# Nanobody design against a Limnobaculum cysteine methyltransferase

Target, cysteine methyltransferase from Limnobaculum: MENDEPSLPTRIYTVVASIPPGKVTTYGTVARLAGAAGAARHVGIILSRLPEGSTLPWFRVVNSQGKISLTGPDYIRQKQALLADGVLFTRSDRINFKIYGWLTQP

Starting nanobody (VHH), numbered sequentially along the chain: QVQLVETGGGLVQPGGSLKLSCAASGSNSIILVMGWYRQAPGKQRELVATMNMLGIPYSEDSVKGRFTISRDNAKNTVYLQMNSLKPEDTAVYYCNAHGLGTDFYSYWGQGTQVTVSS

This is the structural model for those sequences.
Amino acid sequence: MENDEPSLPTRIYTVVASIPPGKVTTYGTVARLAGAAGAARHVGIILSRLPEGSTLPWFRVVNSQGKISLTGPDYIRQKQALLADGVLFTRSDRINFKIYGWLTQP
Amino acid sequence: QVQLVETGGGLVQPGGSLKLSCAASGSNSIILVMGWYRQAPGKQRELVATMNMLGIPYSEDSVKGRFTISRDNAKNTVYLQMNSLKPEDTAVYYCNAHGLGTDFYSYWGQGTQVTVSS
Repeated sequence: MENDEPSLPTRIYTVVASIPPGKVTTYGTVARLAGAAGAARHVGIILSRLPEGSTLPWFRVVNSQGKISLTGPDYIRQKQALLADGVLFTRSDRINFKIYGWLTQP
Repeated sequence: QVQLVETGGGLVQPGGSLKLSCAASGSNSIILVMGWYRQAPGKQRELVATMNMLGIPYSEDSVKGRFTISRDNAKNTVYLQMNSLKPEDTAVYYCNAHGLGTDFYSYWGQGTQVTVSS
């Protein structure tokens, strides 16, 4: 019989779509909740393939240090989206997971 | 195109209970997340609770312990059991769904009125 379980990309999209407004989580948390613990890099790859203009809240996913992993224009785009979402950064360019974390495991 | 149909609203006394239901129809799209928002007069619409297709729930602190969200993936239906209702819970409750398809759009129901008063 065929496996009826949703594909890994679909499971990852589902977890990301579930991140509440004004909250963030980590690539590792997304991987764990999608049933693929330890696959944080794979989450990043799957999210990088989202089409331009996607409304999936990819910007709510940051690294385990509370920092944006992207660089250049992509860093700016993600930071602007997070600020517009009401998420603030510390002076060290980190997000305080105690305030903004969703199901994070520091 | 997804259509959301809410049922279960009404008038109830403080301390009472209601159960909202929302069925999604009209598309083969995978429905990733379903949930409820509410809007009281003169206020912005606010998130109440969500349930995704993987069984991961979320509830706002103001309703945690009083409202329970559940979902039947086979029927694309989400339920909100509302217990210990307070006048502050009075609002129009809107079903919301986020689908996986050509457009990652949010879909909204028409809303159902919940009124809590003595």

All structures and binding effects here are computed rather than measured, and they may be mistaken.

## F104V

Predicted affinity rises with F104V in the nanobody's CDR3. Like phenylalanine, Val104 rests against target Leu56 and hydrogen-bonds through its backbone to Thr55, while the neighbouring binder residue Asp103 gains contact with target Pro51. The smaller hydrophobic side chain may let CDR3 settle more comfortably against this target loop. This candidate becomes the template, the design on which further replacements are made.

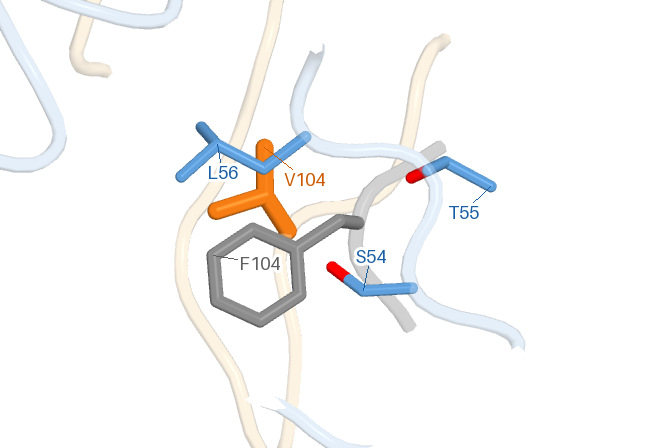
F104V beside target Ser54, Thr55 and Leu56, with the old side chain in gray, the new one in orange and target residues in blue. Only one of the repeated predictions is pictured each time, with dashes for its possible hydrogen bonds; the description keeps to bonds found in a majority of the models.

## Y105G

Y105G, also in CDR3, is predicted to diminish binding. Tyrosine and glycine both only graze target Thr55, so the effect appears indirect. Binder Val104 loses its hold on Thr55 and Leu56, and Asp103 leaves Pro51. New contacts from binder His98 to Thr55 and from Ile56 to target Trp102 apparently do not compensate. Glycine's flexibility may loosen the CDR3 shape that positions its neighbours. Tyr105 stays.

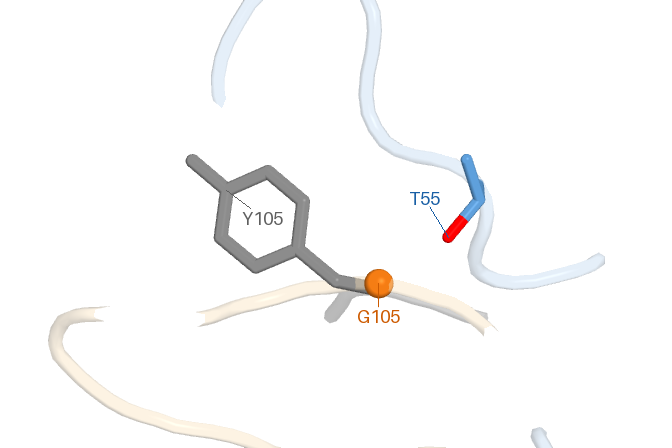
Y105G next to target Thr55.

## M53N

With M53N in CDR2, predicted affinity falls sharply. Met53 lies against target Pro6 and Thr14, whereas the shorter, polar asparagine hydrogen-bonds to Thr14 and no longer reaches Pro6. Binder Asp103 also gains a hydrogen bond to the backbone of target Ser54. The likely lesson is that these polar bonds are a poor exchange for methionine's nonpolar coverage, and the template is unchanged.

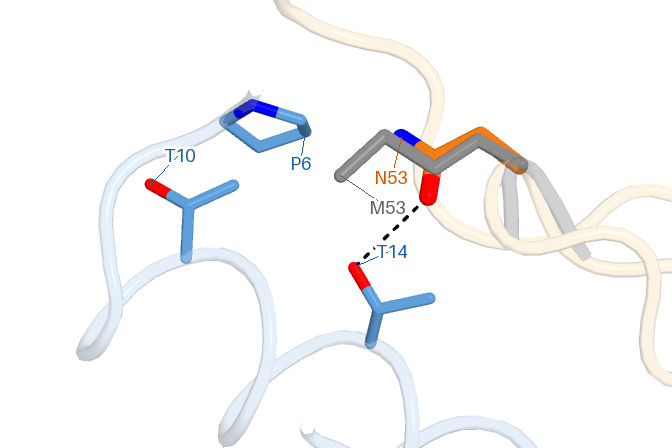
M53N with target Pro6, Thr10 and Thr14.

## L32D

Predicted affinity is much lower for L32D in CDR1. Leu32 sits against Tyr13 and Thr14 on a target helix. Aspartate still touches Thr14 and hydrogen-bonds to it, but gives up Tyr13, and the nanobody shifts on the target. Binder Val33, Met53 and Leu100 lose contact with Ser18, Thr14 and Tyr13 respectively. A charge in this hydrophobic cluster seems to disturb all three CDRs, and the replacement is dropped.

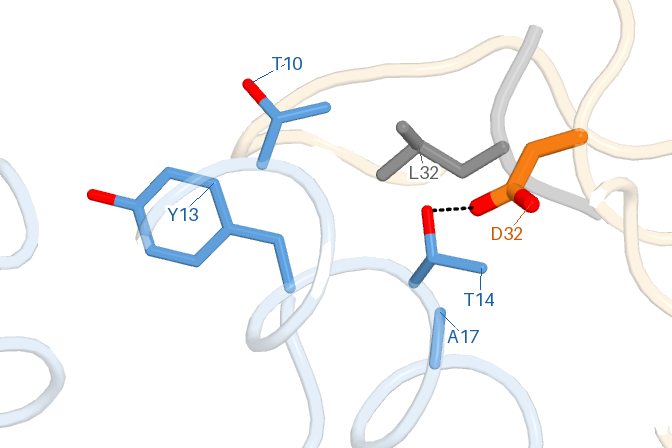
L32D among target Thr10, Tyr13, Thr14 and Ala17.

## I30N and L32H

Together, the CDR1 replacements I30N and L32H are predicted to diminish binding greatly. Ile30 brushes target Thr10, while asparagine finds no lasting partner. His32 trades leucine's packing against Tyr13 and Thr14 for a hydrogen bond to Thr14. Binder Val104 gains contact with Thr55, but Leu100 leaves Thr10 and Asp103 leaves Pro51. The result resembles L32D, although it cannot be assigned to either replacement alone. Neither is kept.

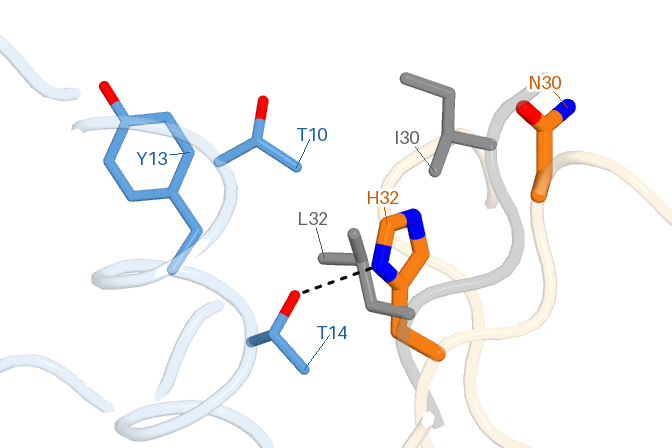
I30N and L32H near target Thr10, Tyr13 and Thr14.

## L32W and V33L

Predicted affinity falls steeply when L32W is combined with V33L in CDR1. In the template, Leu32 covers target Tyr13 and Thr14, and Val33 meets Ala17 and Ser18 one helical turn along. The candidate cannot be placed reliably on the target, so its contacts are unknown. Both new side chains are hydrophobic but larger, which suggests crowding by one or both. The template stands.

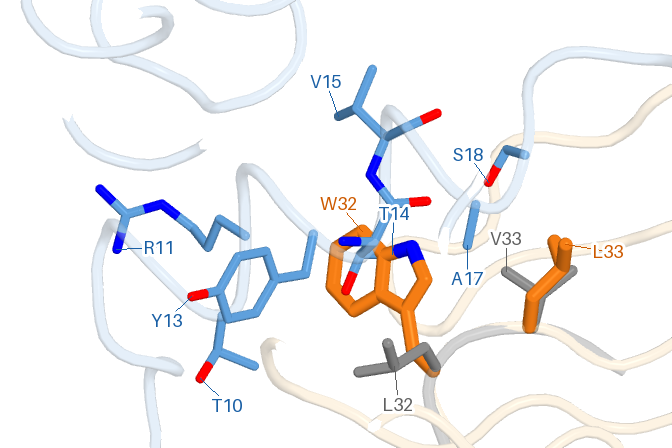
L32W and V33L laid onto the template's pose, with target residues including Tyr13, Thr14, Ala17 and Ser18.

## L32P and L54P

The pairing of L32P in CDR1 with L54P in CDR2 gives far lower predicted affinity. The leucines flank target Thr14, with Leu32 also touching Tyr13 and Leu54 touching Arg11. No dependable binding arrangement emerges for the candidate. Proline has less reach, restricts the backbone and lacks an amide hydrogen, so lost packing and distorted loops are both plausible causes. Both leucines are retained.

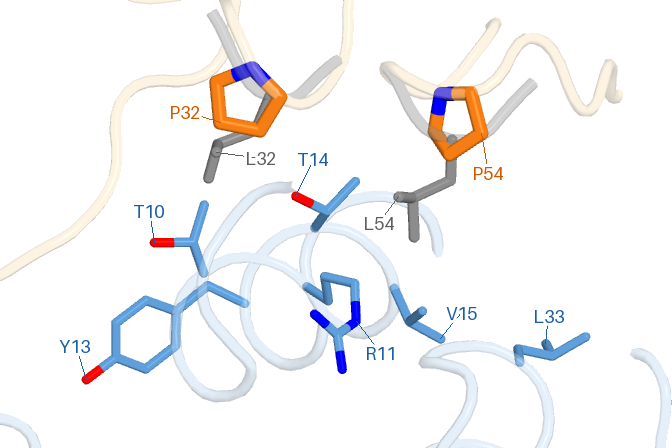
L32P and L54P overlaid on the template's pose, with target residues including Arg11, Tyr13, Thr14 and Leu33.

## I56V and V104A

For I56V in CDR2 together with V104A in CDR3, predicted affinity falls a long way. Binder Val56 lacks isoleucine's contact with target Leu33. Ala104 preserves the backbone hydrogen bond to Thr55 but no longer meets target Leu56. Binder Leu32 picks up Ala17, while Leu100 loses Thr10 and Asp103 loses Pro51. Each shortened side chain gives up a hydrophobic partner, so either could contribute. The candidate is set aside.

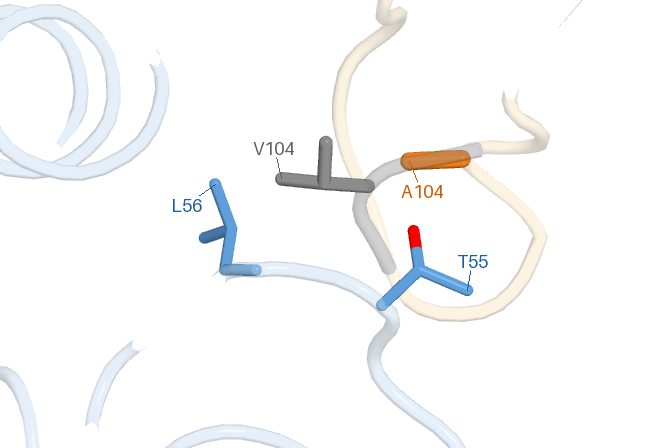
V104A beside target Thr55 and Leu56.

## M53W

M53W in CDR2 is predicted to diminish binding severely. Tryptophan keeps methionine's contact with target Pro6 but loses Thr14, and the adjacent binder residue Leu54 comes away from Arg11. Taken with M53N, this suggests that the site needs both nonpolar character and a slim, flexible shape that can span Pro6 and Thr14. Met53 remains.

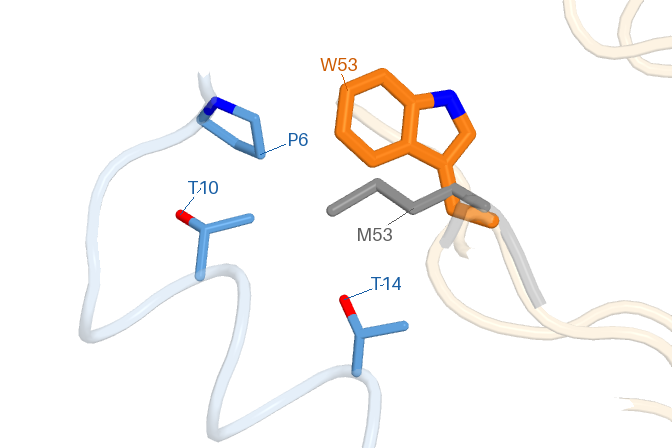
M53W with target Pro6, Thr10 and Thr14.

## Y58H and S106E

Predicted affinity is higher with Y58H in CDR2 and S106E in CDR3. His58 maintains tyrosine's contact with target Pro20 but not with Trp102. Ser106 has no persistent partner, whereas Glu106 leans on target Thr55 and hydrogen-bonds to it through its own backbone. Closer attachment of CDR3 could explain the gain, but there is no sign that it comes from glutamate's charge, and the two replacements are not tested separately. Both enter the template.

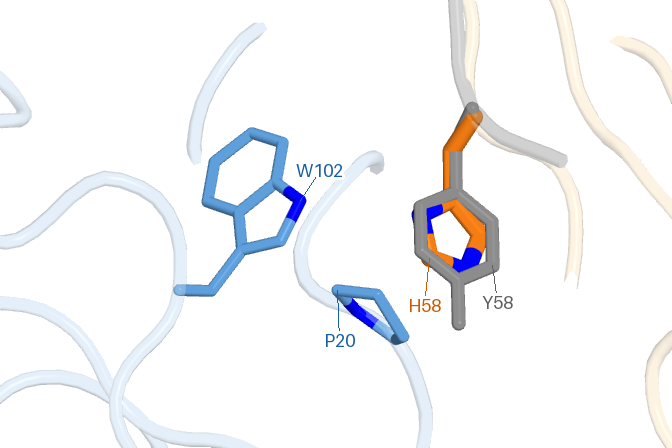
Y58H near target Pro20 and Trp102.

## V104T

With V104T in CDR3, predicted affinity falls. In the current template, Val104 nestles against target Tyr13 and Leu56 and hydrogen-bonds through its backbone to Thr55, including to that residue's backbone. Thr104 holds none of these contacts consistently, and binder Asp103 loses both its packing and its hydrogen bond with Ser54. Threonine has nearly valine's shape, with a hydroxyl in place of a methyl, so polarity is the probable problem. Val104 stays.

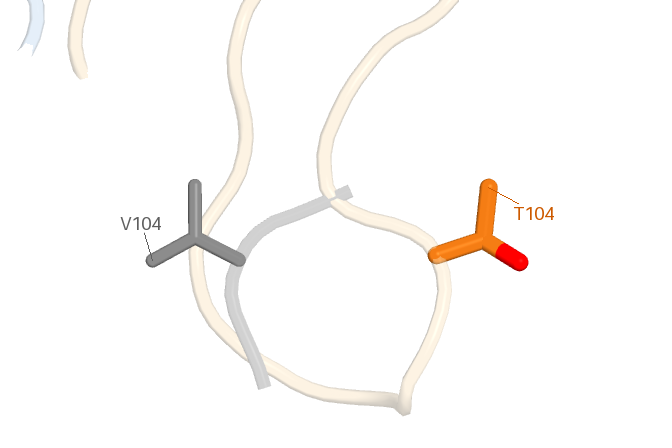
V104T with the previous binder laid onto the new pose, where no target residue is close enough to be drawn.

## L32I and L100V

L32I in CDR1 plus L100V in CDR3 is predicted to diminish binding. Ile32 meets target Tyr13 and Thr14 just as leucine does. Val100, however, only skims Tyr13, where Leu100 lies against both Thr10 and Tyr13. Binder Met53 gains Thr10 and Val33 loses Ser18. The contacts point toward the shorter reach at position 100, though an effect of isoleucine's different branching cannot be excluded. Neither replacement is carried forward.

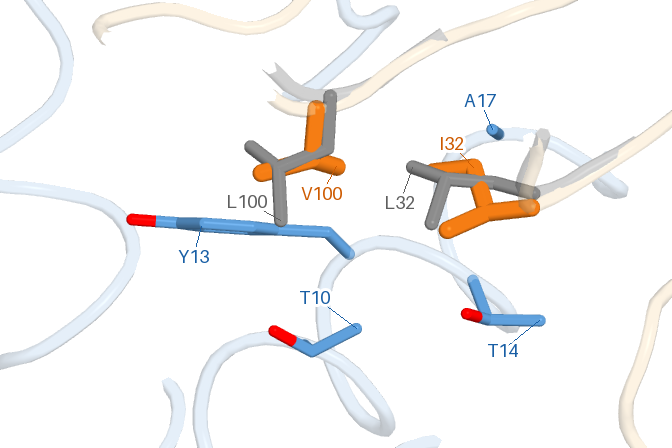
L32I and L100V along target Thr10, Tyr13, Thr14 and Ala17.

## L54E

Predicted affinity is far lower with L54E in CDR2. Leu54 rests against target Arg11 and Thr14, and glutamate might seem a natural partner for the arginine. Yet the candidate has no trustworthy modelled position, and so offers no evidence of a salt bridge. Leucine may be using the nonpolar stem of Arg11, where a carboxylate would be costly to remove from water. The template keeps Leu54.

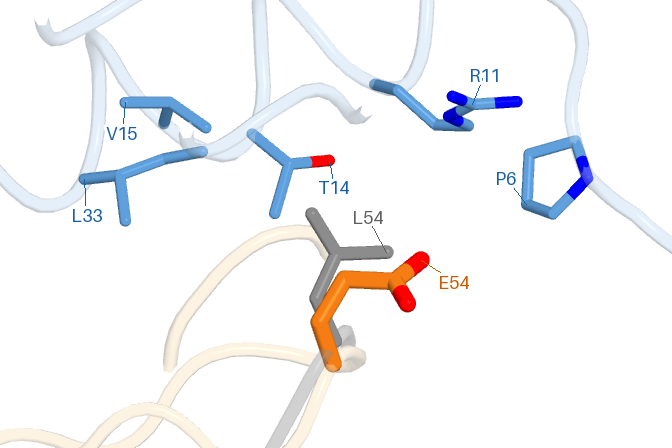
L54E among target Pro6, Arg11, Thr14, Val15 and Leu33.

## D103N

D103N in CDR3 is predicted to boost binding. Asparagine retains aspartate's contacts with target Pro51 and Ser54, including the hydrogen bond to Ser54, and adds hydrogen bonds to the backbone of Pro51 and Glu52. Binder Val104 also gains a bond from its backbone to Ser54. An amide can donate hydrogen bonds to backbone carbonyls, which a charged carboxylate cannot, and this probably accounts for the better fit. Removing a negative charge near Glu52 may help too. Asn103 joins the template.

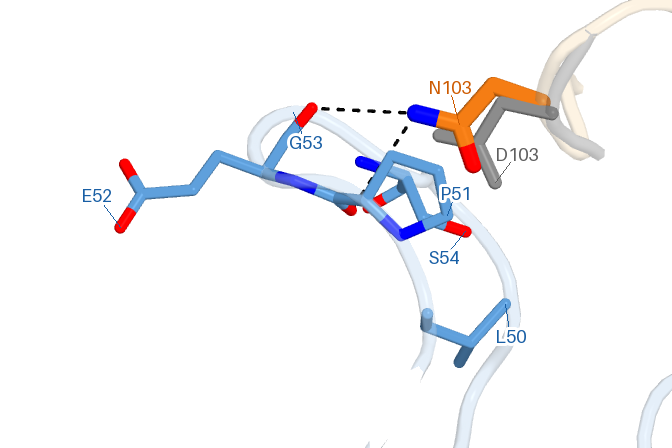
D103N beside the target stretch from Leu50 to Ser54.

## L54E with Asn103 in place

On the updated template, L54E sends predicted affinity sharply down again. Leucine's contacts with target Arg11 and Thr14 give way to a complex that cannot be modelled with any certainty. The added CDR3 hydrogen bonds do not rescue this CDR2 replacement, which supports the inference that position 54 needs a hydrophobic side chain. It is not adopted.

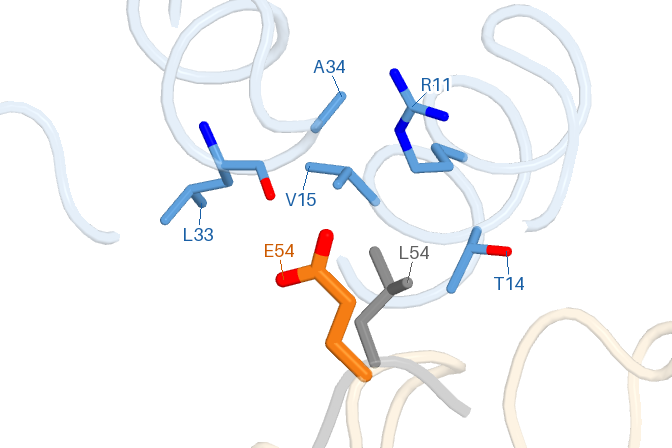
L54E superimposed on the template's pose, with target Arg11, Thr14, Val15, Leu33 and Ala34.

## V104L

Predicted affinity is lower for V104L in CDR3. Leucine preserves valine's contacts with target Tyr13 and Leu56 and the backbone bonding to Thr55, but not the bond to Ser54. Binder Asn103 also loses its hydrogen bonds to Ser54 and the Pro51 backbone. The longer side chain may nudge CDR3 out of alignment, in keeping with valine's earlier advantage over phenylalanine. Val104 is retained.

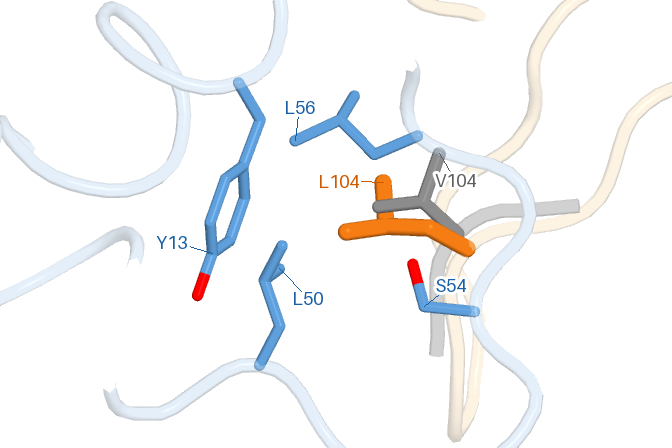
V104L with target Tyr13, Leu50, Ser54 and Leu56.

## The resulting design

The best design carries Y58H, D103N, F104V and S106E. Its predicted affinity is much higher than that of the starting nanobody, and its interface is modelled with confidence.

Final sequence: QVQLVETGGGLVQPGGSLKLSCAASGSNSIILVMGWYRQAPGKQRELVATMNMLGIPHSEDSVKGRFTISRDNAKNTVYLQMNSLKPEDTAVYYCNAHGLGTNVYEYWGQGTQVTVSS

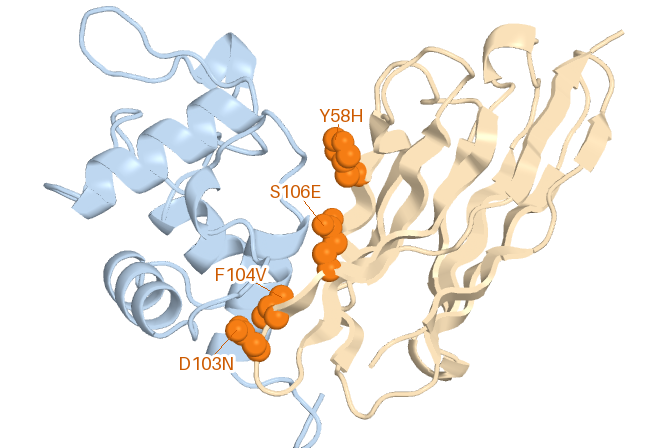
The whole final complex, with the target in pale blue, the binder in pale orange and the side chains that differ from the start as orange spheres.

## What this target wants

The predictions favor hydrophobic side chains of well-matched size along the target helix from Thr10 to Ser18. Binder Leu32, Met53 and Leu54 surround Thr14, Leu100 covers Thr10 and Tyr13, and Val33 meets Ala17. Leucine at 32 and 54 and flexible methionine at 53 outperform every candidate that replaces them. Binder Asn52 supplies a hydrogen bond to Ser18, though it is never varied. Nearby, binder Ile56 reaches target Leu33, while His58 and framework Tyr37 and Leu47 cover the Pro20 and Pro21 patch.

At the target loop from Pro51 to Leu56, the predictions favor a well-aligned CDR3. That means a neutral amide at 103 for hydrogen bonding, a compact nonpolar valine at 104 against Tyr13 and Leu56, and backbone bonds to Thr55 from positions 104 and 106. Tyr105 appears to support this arrangement despite making little contact itself.

The predictions argue against trading nonpolar packing for a hydrogen bond to Thr14, placing glutamate at 54 opposite Arg11, tryptophan at 53, glycine at 105, and a polar or larger residue at 104. Bulkier CDR1 residues, prolines and shortened hydrophobic side chains are also disfavored, although that evidence comes only from paired replacements.